User: The target is the LigA protein from Kutzneria.

Target sequence: MPTIPAPRSACDPLRGAADTFIVSLHTVVHAPRQTARTRAVLRACRDHVSRFLPGLPSDARVINTRNCRDGGGGVLLLDHPLGVGDTCIVEYEVNLAPADHWEQVLTAPAWDLVIQVRFHAAAVPVRCWGYRGDRGGRVVEEAVGLTGGRSAHTVTLDARPGVHGIRWEWR

Starting binder: MEEKFKKAYELSLKMFGDEVKARLFVAYLKRMENYSADGLKDAFKTFIELYGLTEEDYNLVASPSKSSFIYDLEKVLN

A model of the two together, with the target as the first chain:
């Protein structure tokens, strides 16, 4: 039985901003082809939560799910409704068009946001950048290195709503 | 204290063999109020469950035993 406390501001029912608090959102992207597999640990902020809006890119097509199903329109339907304080774990995999970035839109805060990109051996970029943006449109970038020669990652703790991503330069 | 968490990170990196898992676990530790042996044992169990880790994720050939890891963490954090 998990004993992870949720930040009170993330589950403020008077705000009505989010049905769920994100404990962990961990995405592994395989580039350049491009697929992304995400494991999300969610805690319900109200009773009768049956949907999760994962903030997927608009061109994403859901190809696999666990503990949820594709509801269309960028919505995932939970297999079981949640009551306030309940935790669930969902997994989903999407196909995307090849790109030089992967971006997560958070509509609610998250304790842990992990983005990892694994590059095919024949298609290793020359540089990678982690980035985040707020509602004001300001983007902050930071260079990230390749680990194991073919992987780049960001770990954002206590992530705020907004845009978070990794971009890379092929040449 | 920043130094004790650097040491906790080094121990976690040995335990998990992975920078991401080590960073996430140390973040989990920073959110705790105290670092008793029982509390650390519960934290490890909860982390494993919630972040979907299997024995393969922390039973590496070079990994310390779970008991040894908890003991070393307690010494470093207290």
């Amino acid at each position: 039985m998990p004993t992870i406390p949720a930040p009170r501001s993330a589950c403020d029912p008077l705000r009505g901003a989010a049905d769920t608090f994100i404990v962990s959102l961990h995405t592994v992207v395989h580039a350049p082809r491009q697929t992304a597999r995400t494991r999300a640990v969610l805690r319900a902020c109200r009773d009768h939560v049956s949907r999760f809006l994962p903030g997927l890119p608009s061109d994403a097509r859901v190809i696999n799910t666990r503990n949820c199903r594709d509801g269309g329109g960028g919505v995932l339907l939970l297999d079981h409704p949640l009551g306030v304080g309940d935790t669930c774990i969902v997994e989903y995999e999407v196909n995307l068009a090849p790109a030089d970035h992967w971006e997560q839109v958070l509509t609610a805060p998250a304790w842990d946001l992990v983005i990892q990109v694994r590059f095919h051996a024949a298609a290793v970029p020359v540089r990678c950048w982690g980035y985040r943006g707020d509602r004001g449109g300001r983007v902050v970038e930071e260079a990230v290195g390749l680990t194991g020669g073919r992987s780049a990652h960001t770990v954002t703790l206590d992530a705020r709503p907004g845009v978070h991503g990794i971009r890379w330069e092929w040449r | 204290m920043e130094e004790k968490f650097k040491k906790a990170y080094e121990l976690s990196l040995k335990m998990f063999g992975d920078e991401v898992k080590a960073r996430l676990f140390v973040a989990y530790l920073k959110r705790m109020e105290n670092y008793s042996a029982d509390g650390l044992k519960d934290a490890f169990k909860t982390f494993i469950e919630l972040y979907g880790l299997t024995e393969e994720d922390y039973n590496l050939v070079a990994s310390p035993s779970k008991s040894s890891f908890i003991y070393d963490l307690e010494k470093v954090l207290n």

All structures and binding outcomes here are computed predictions, not measurements.

Binder Val20, in helix 2, rests against target Val114, His153 and Val155. Characterise the binding outcome of V20Y.

Advisor: Predicted binding is greatly impaired. No reliable pose emerges, which suggests that tyrosine's bulky ring cannot fit where the compact valine meets the target's strands.

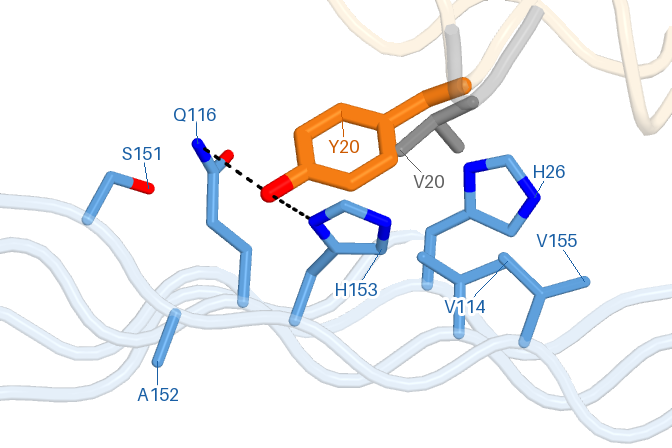
V20Y, with the old side chain gray, the new one orange and target residues blue, including Val114, His153 and Val155. Dashes in these pictures mark polar contacts in a single prediction; the text counts only contacts that most of the models share.

User: Binder Asn59, in helix 4, has no lasting contact with the target. Does N59K weaken or strengthen binding?

Advisor: Neither; predicted binding is steady. Lysine also finds no partner, probably because it lies away from the interface. The start remains the running best.

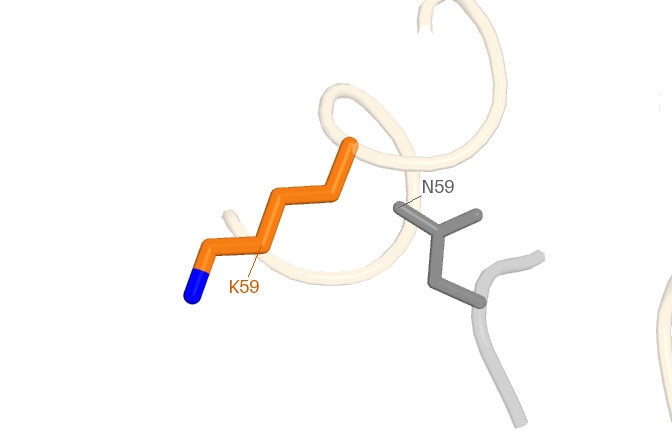
N59K, with the old binder laid onto the new pose and no target residue near enough to draw.

User: Binder Tyr28, in helix 2, leans on target Ile4. My colleague thinks Y28Q binds more poorly than the running best. Is that true?

Advisor: No, modelled binding is comparable. Glutamine only grazes target Pro5, so tyrosine's contact seems to bring little net benefit. The mutation is not kept.

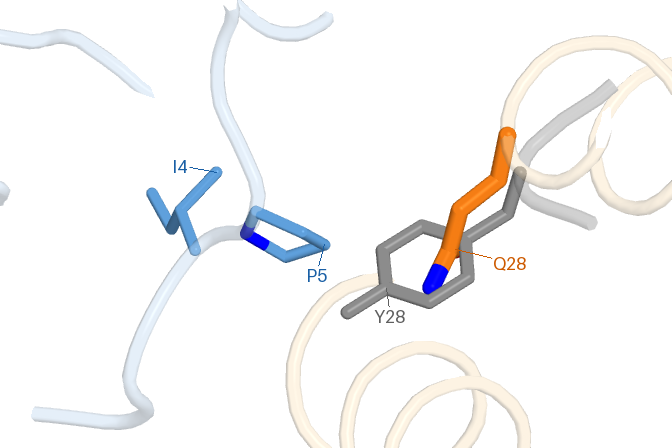
Y28Q beside target Ile4 and Pro5.

User: Binder Arg31, in helix 2, forms salt bridges with target Asp112 and Asp158, lies against target Trp111 and hydrogen-bonds to its backbone. Characterise the outcome of R31V.

Advisor: Predicted binding is severely impaired, and the binder's placement becomes uncertain. A short, neutral valine can neither pair with the aspartates nor donate that hydrogen bond, so the design probably loses an anchor.

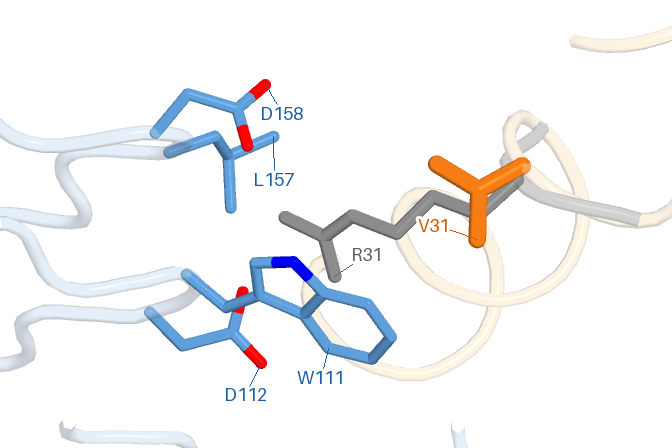
R31V laid onto the earlier design's pose, with target Trp111, Asp112 and Asp158.

User: Binder Thr46, in helix 3, touches target Ile4. Does T46L weaken or strengthen binding?

Advisor: It weakens predicted binding. Leucine holds no consistent target contact despite being more hydrophobic. The smaller threonine may simply fit better beside the target's N-terminal loop.

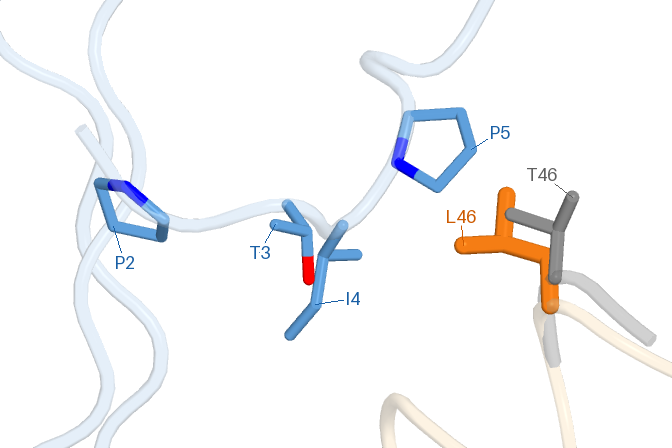
T46L near target Pro2, Thr3, Ile4 and Pro5.

User: Y28F again replaces the binder tyrosine that meets target Ile4. Is my colleague right to expect poorer binding?

Advisor: No, it is predicted to bind more strongly, and this design becomes the running best. Phenylalanine settles against target Pro5. Since glutamine only matches tyrosine, this nonpolar patch plausibly prefers a side chain without a polar tip.

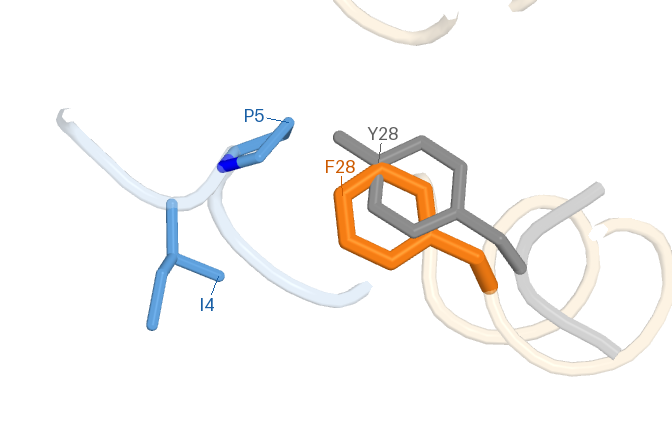
Y28F beside target Ile4 and Pro5.

User: Binder Leu53, in a loop, contacts target His26 and Arg39. Characterise the outcome of L53Q.

Advisor: Predicted binding improves. Glutamine stays against target Arg39 and hydrogen-bonds to target His26, so its amide likely suits these polar neighbours better than leucine does. The running best now carries Y28F+L53Q.

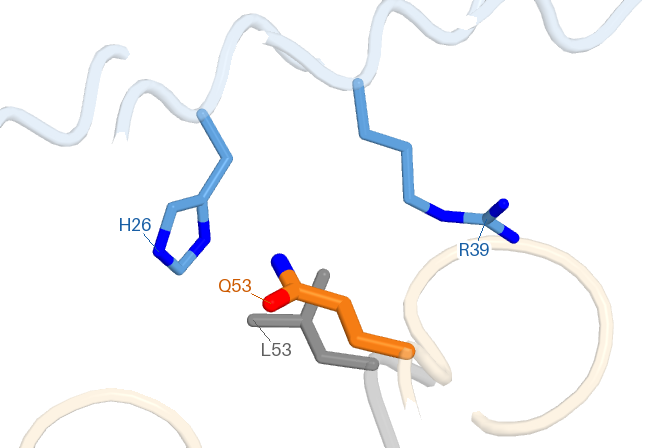
L53Q with target His26 and Arg39.

User: Binder Leu50, in helix 3, nestles against target Ile4 and Val41, with a backbone hydrogen bond to target Arg39. Does L50Q weaken or strengthen binding?

Advisor: It weakens computed binding. Glutamine keeps the backbone bond and the Val41 contact but loses Ile4. A polar side chain probably suits this hydrophobic spot poorly, and a new hydrogen bond from binder Tyr58 to target Arg39 does not compensate.

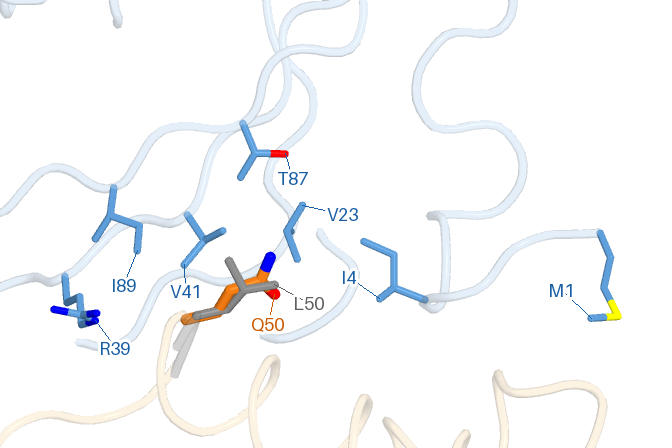
L50Q among target residues including Ile4, Arg39 and Val41.

User: Binder Leu24, in helix 2, lies against target Asp112 and Val114. My colleague thinks L24H binds more poorly than the running best. Do you agree?

Advisor: Yes, predicted binding is far poorer. Histidine hydrogen-bonds to Asp112 and still touches Val114, but binder Val20 loses target Val114 and Val155. New contacts, from binder Val20 to target Gln116 and binder Glu19 to target Thr147, suggest that the polar ring shifts the helix off its hydrophobic seat.

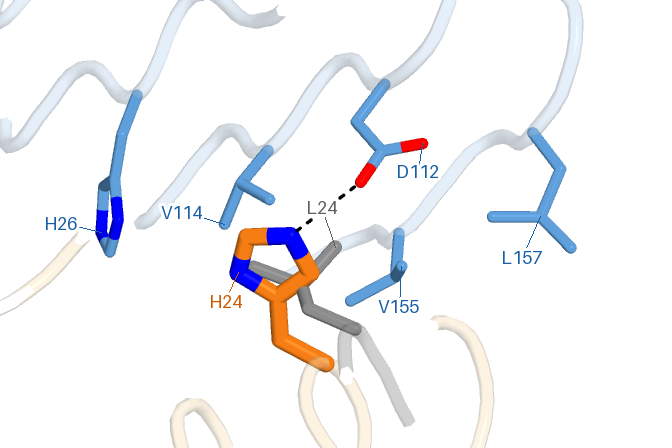
L24H with target Asp112, Val114 and Val155.

User: Binder Glu49, in helix 3, makes a backbone hydrogen bond to target Arg39. Characterise the outcome of E49K.

Advisor: Predicted binding is essentially unchanged, so glutamate stays. Lysine merely brushes target Arg39 and Ile89, and the charge at this position appears to matter little.

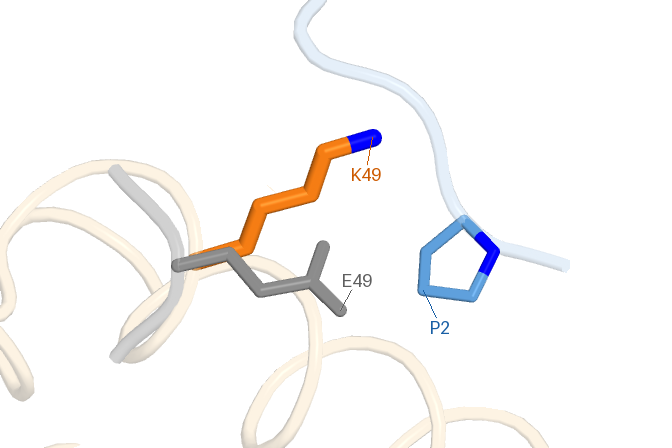
E49K near target Pro2.

User: Binder Arg23, in helix 2, touches target Val155. Does R23I weaken or strengthen binding?

Advisor: It strengthens predicted binding. Isoleucine meets both Val155 and Leu157 on the target, a hydrophobic strand surface that likely prefers it to charged arginine. Elsewhere, binder Phe28 and Met32 gain contact with target Trp111, and binder Tyr51 with target Val23. The running best becomes R23I+Y28F+L53Q.

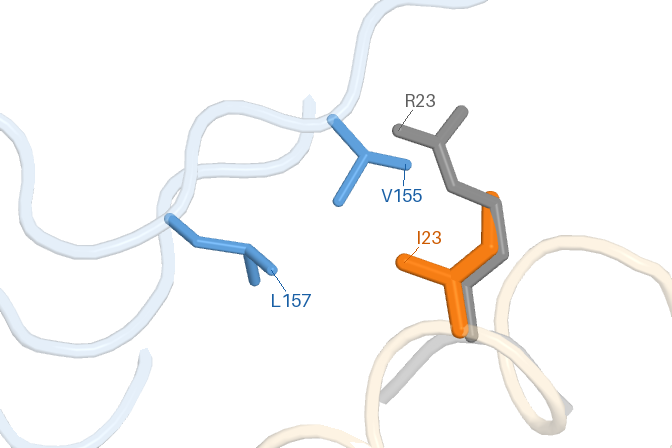
R23I beside target Val155 and Leu157.

User: Binder Tyr58, in helix 4, has no stable target contact in the running best. Does Y58R bind more poorly, as my colleague suspects?

Advisor: No, expected binding is comparable. Arginine does not engage the target either, which probably explains the tolerance. Binder Met32 picks up target Ile4 without evident benefit, and the mutation is not kept.

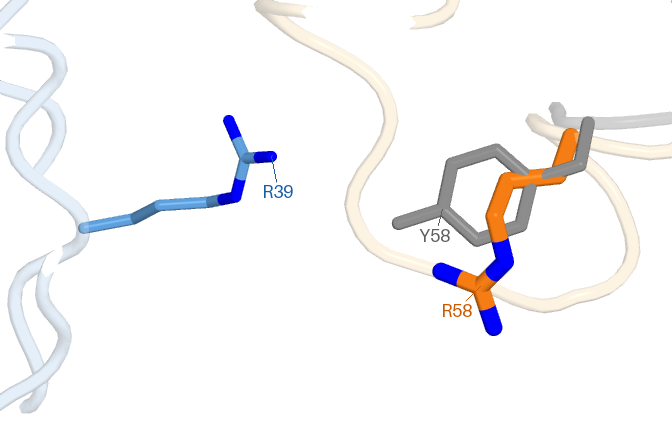
Y58R with target Arg39.

User: Binder Tyr51, in helix 3, contacts target Val23, Ser24 and Asp112, and hydrogen-bonds to that aspartate. Characterise the outcome of Y51Q.

Advisor: Predicted binding is impaired. Glutamine hydrogen-bonds to Ser24 but gives up Val23 and Asp112. Binder Phe28 and Met32 also lose target Trp111, and binder Gln53 loses target Arg39. Tyrosine's ring and longer reach seem to help seat the wider interface.

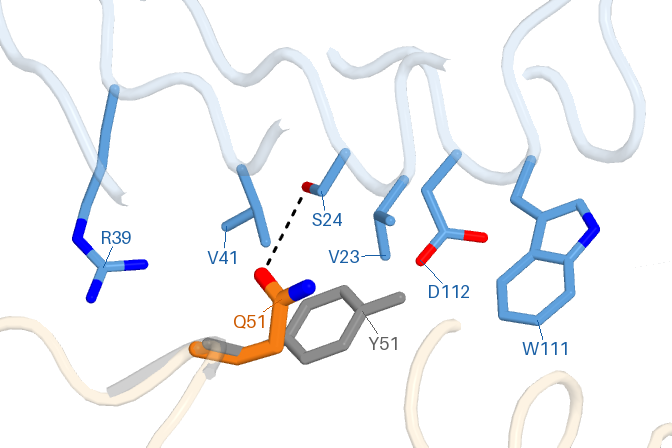
Y51Q among target residues including Val23, Ser24, Trp111 and Asp112.

User: In the running best, binder Glu49 now rests on target Pro2. Does E49Q weaken or strengthen binding?

Advisor: Neither; modelled binding holds steady. Glutamine touches Pro2 as well. Together with E49K, this suggests that the negative charge is dispensable. The running best is unchanged.

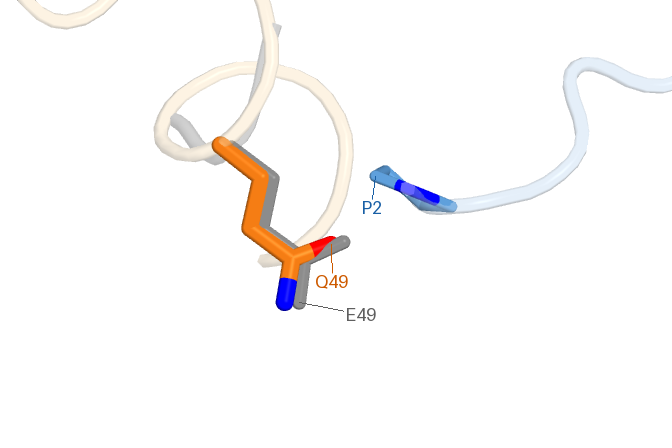
E49Q beside target Pro2.

User: Binder Leu50 now contacts target Pro2, Ile4 and Val41, keeping its backbone bond to target Arg39. Is my colleague right that L50M binds more poorly?

Advisor: Yes, predicted binding is weaker. Methionine keeps all those contacts, so they do not explain the drop. However, binder Phe28 and Met32 lose target Trp111, and binder Tyr51 loses target Val23. Leucine's branched shape may position the binder better than unbranched methionine or glutamine.

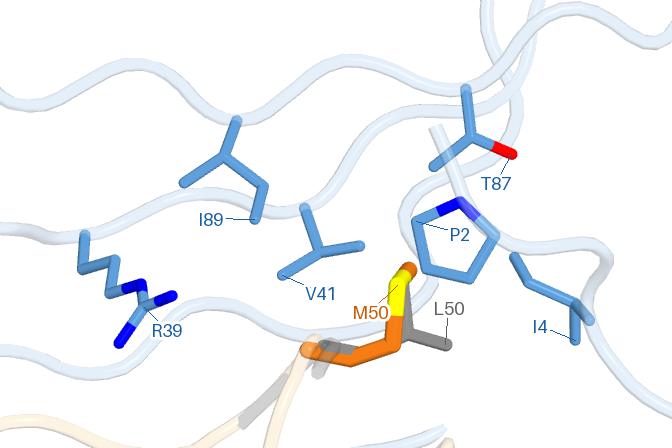
L50M among target residues including Pro2, Ile4, Arg39 and Val41.

User: Which design is best overall?

Advisor: The one carrying R23I+Y28F+L53Q. It is predicted to bind far better than the start, with a confidently modelled interface.

Final sequence: MEEKFKKAYELSLKMFGDEVKAILFVAFLKRMENYSADGLKDAFKTFIELYGQTEEDYNLVASPSKSSFIYDLEKVLN

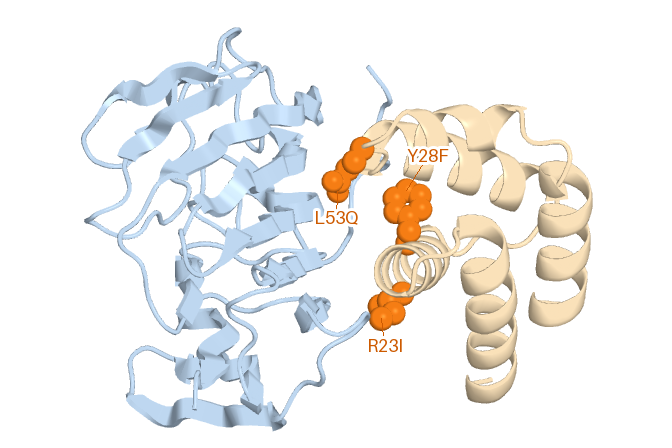
The final complex, with the target pale blue, the binder pale orange and the R23I+Y28F+L53Q side chains as orange spheres.

User: What does this target want from a binder?

Advisor: Along binder helix 2, the predictions favor aliphatic side chains, Val20, Ile23 and Leu24, over the target patch of Val114, Val155 and Leu157. They also favor a nonpolar ring at binder position 28, which joins binder Met32 against target Trp111, and arginine at position 31 to pair with target Asp112 and Asp158.

In helix 3 and the following loop, they favor small threonine at 46, branched leucine at 50 against target Pro2, Ile4 and Val41, tyrosine at 51 to reach target Asp112, and glutamine at 53 to hydrogen-bond with target His26. Binder positions 49, 58 and 59 tolerate the mutations tried.

On the binder, the predictions argue against a bulky ring at 20, histidine at 24, leucine at 46, glutamine or methionine at 50, and giving up Arg31 or Tyr51, even where the replacement offers a new hydrogen bond.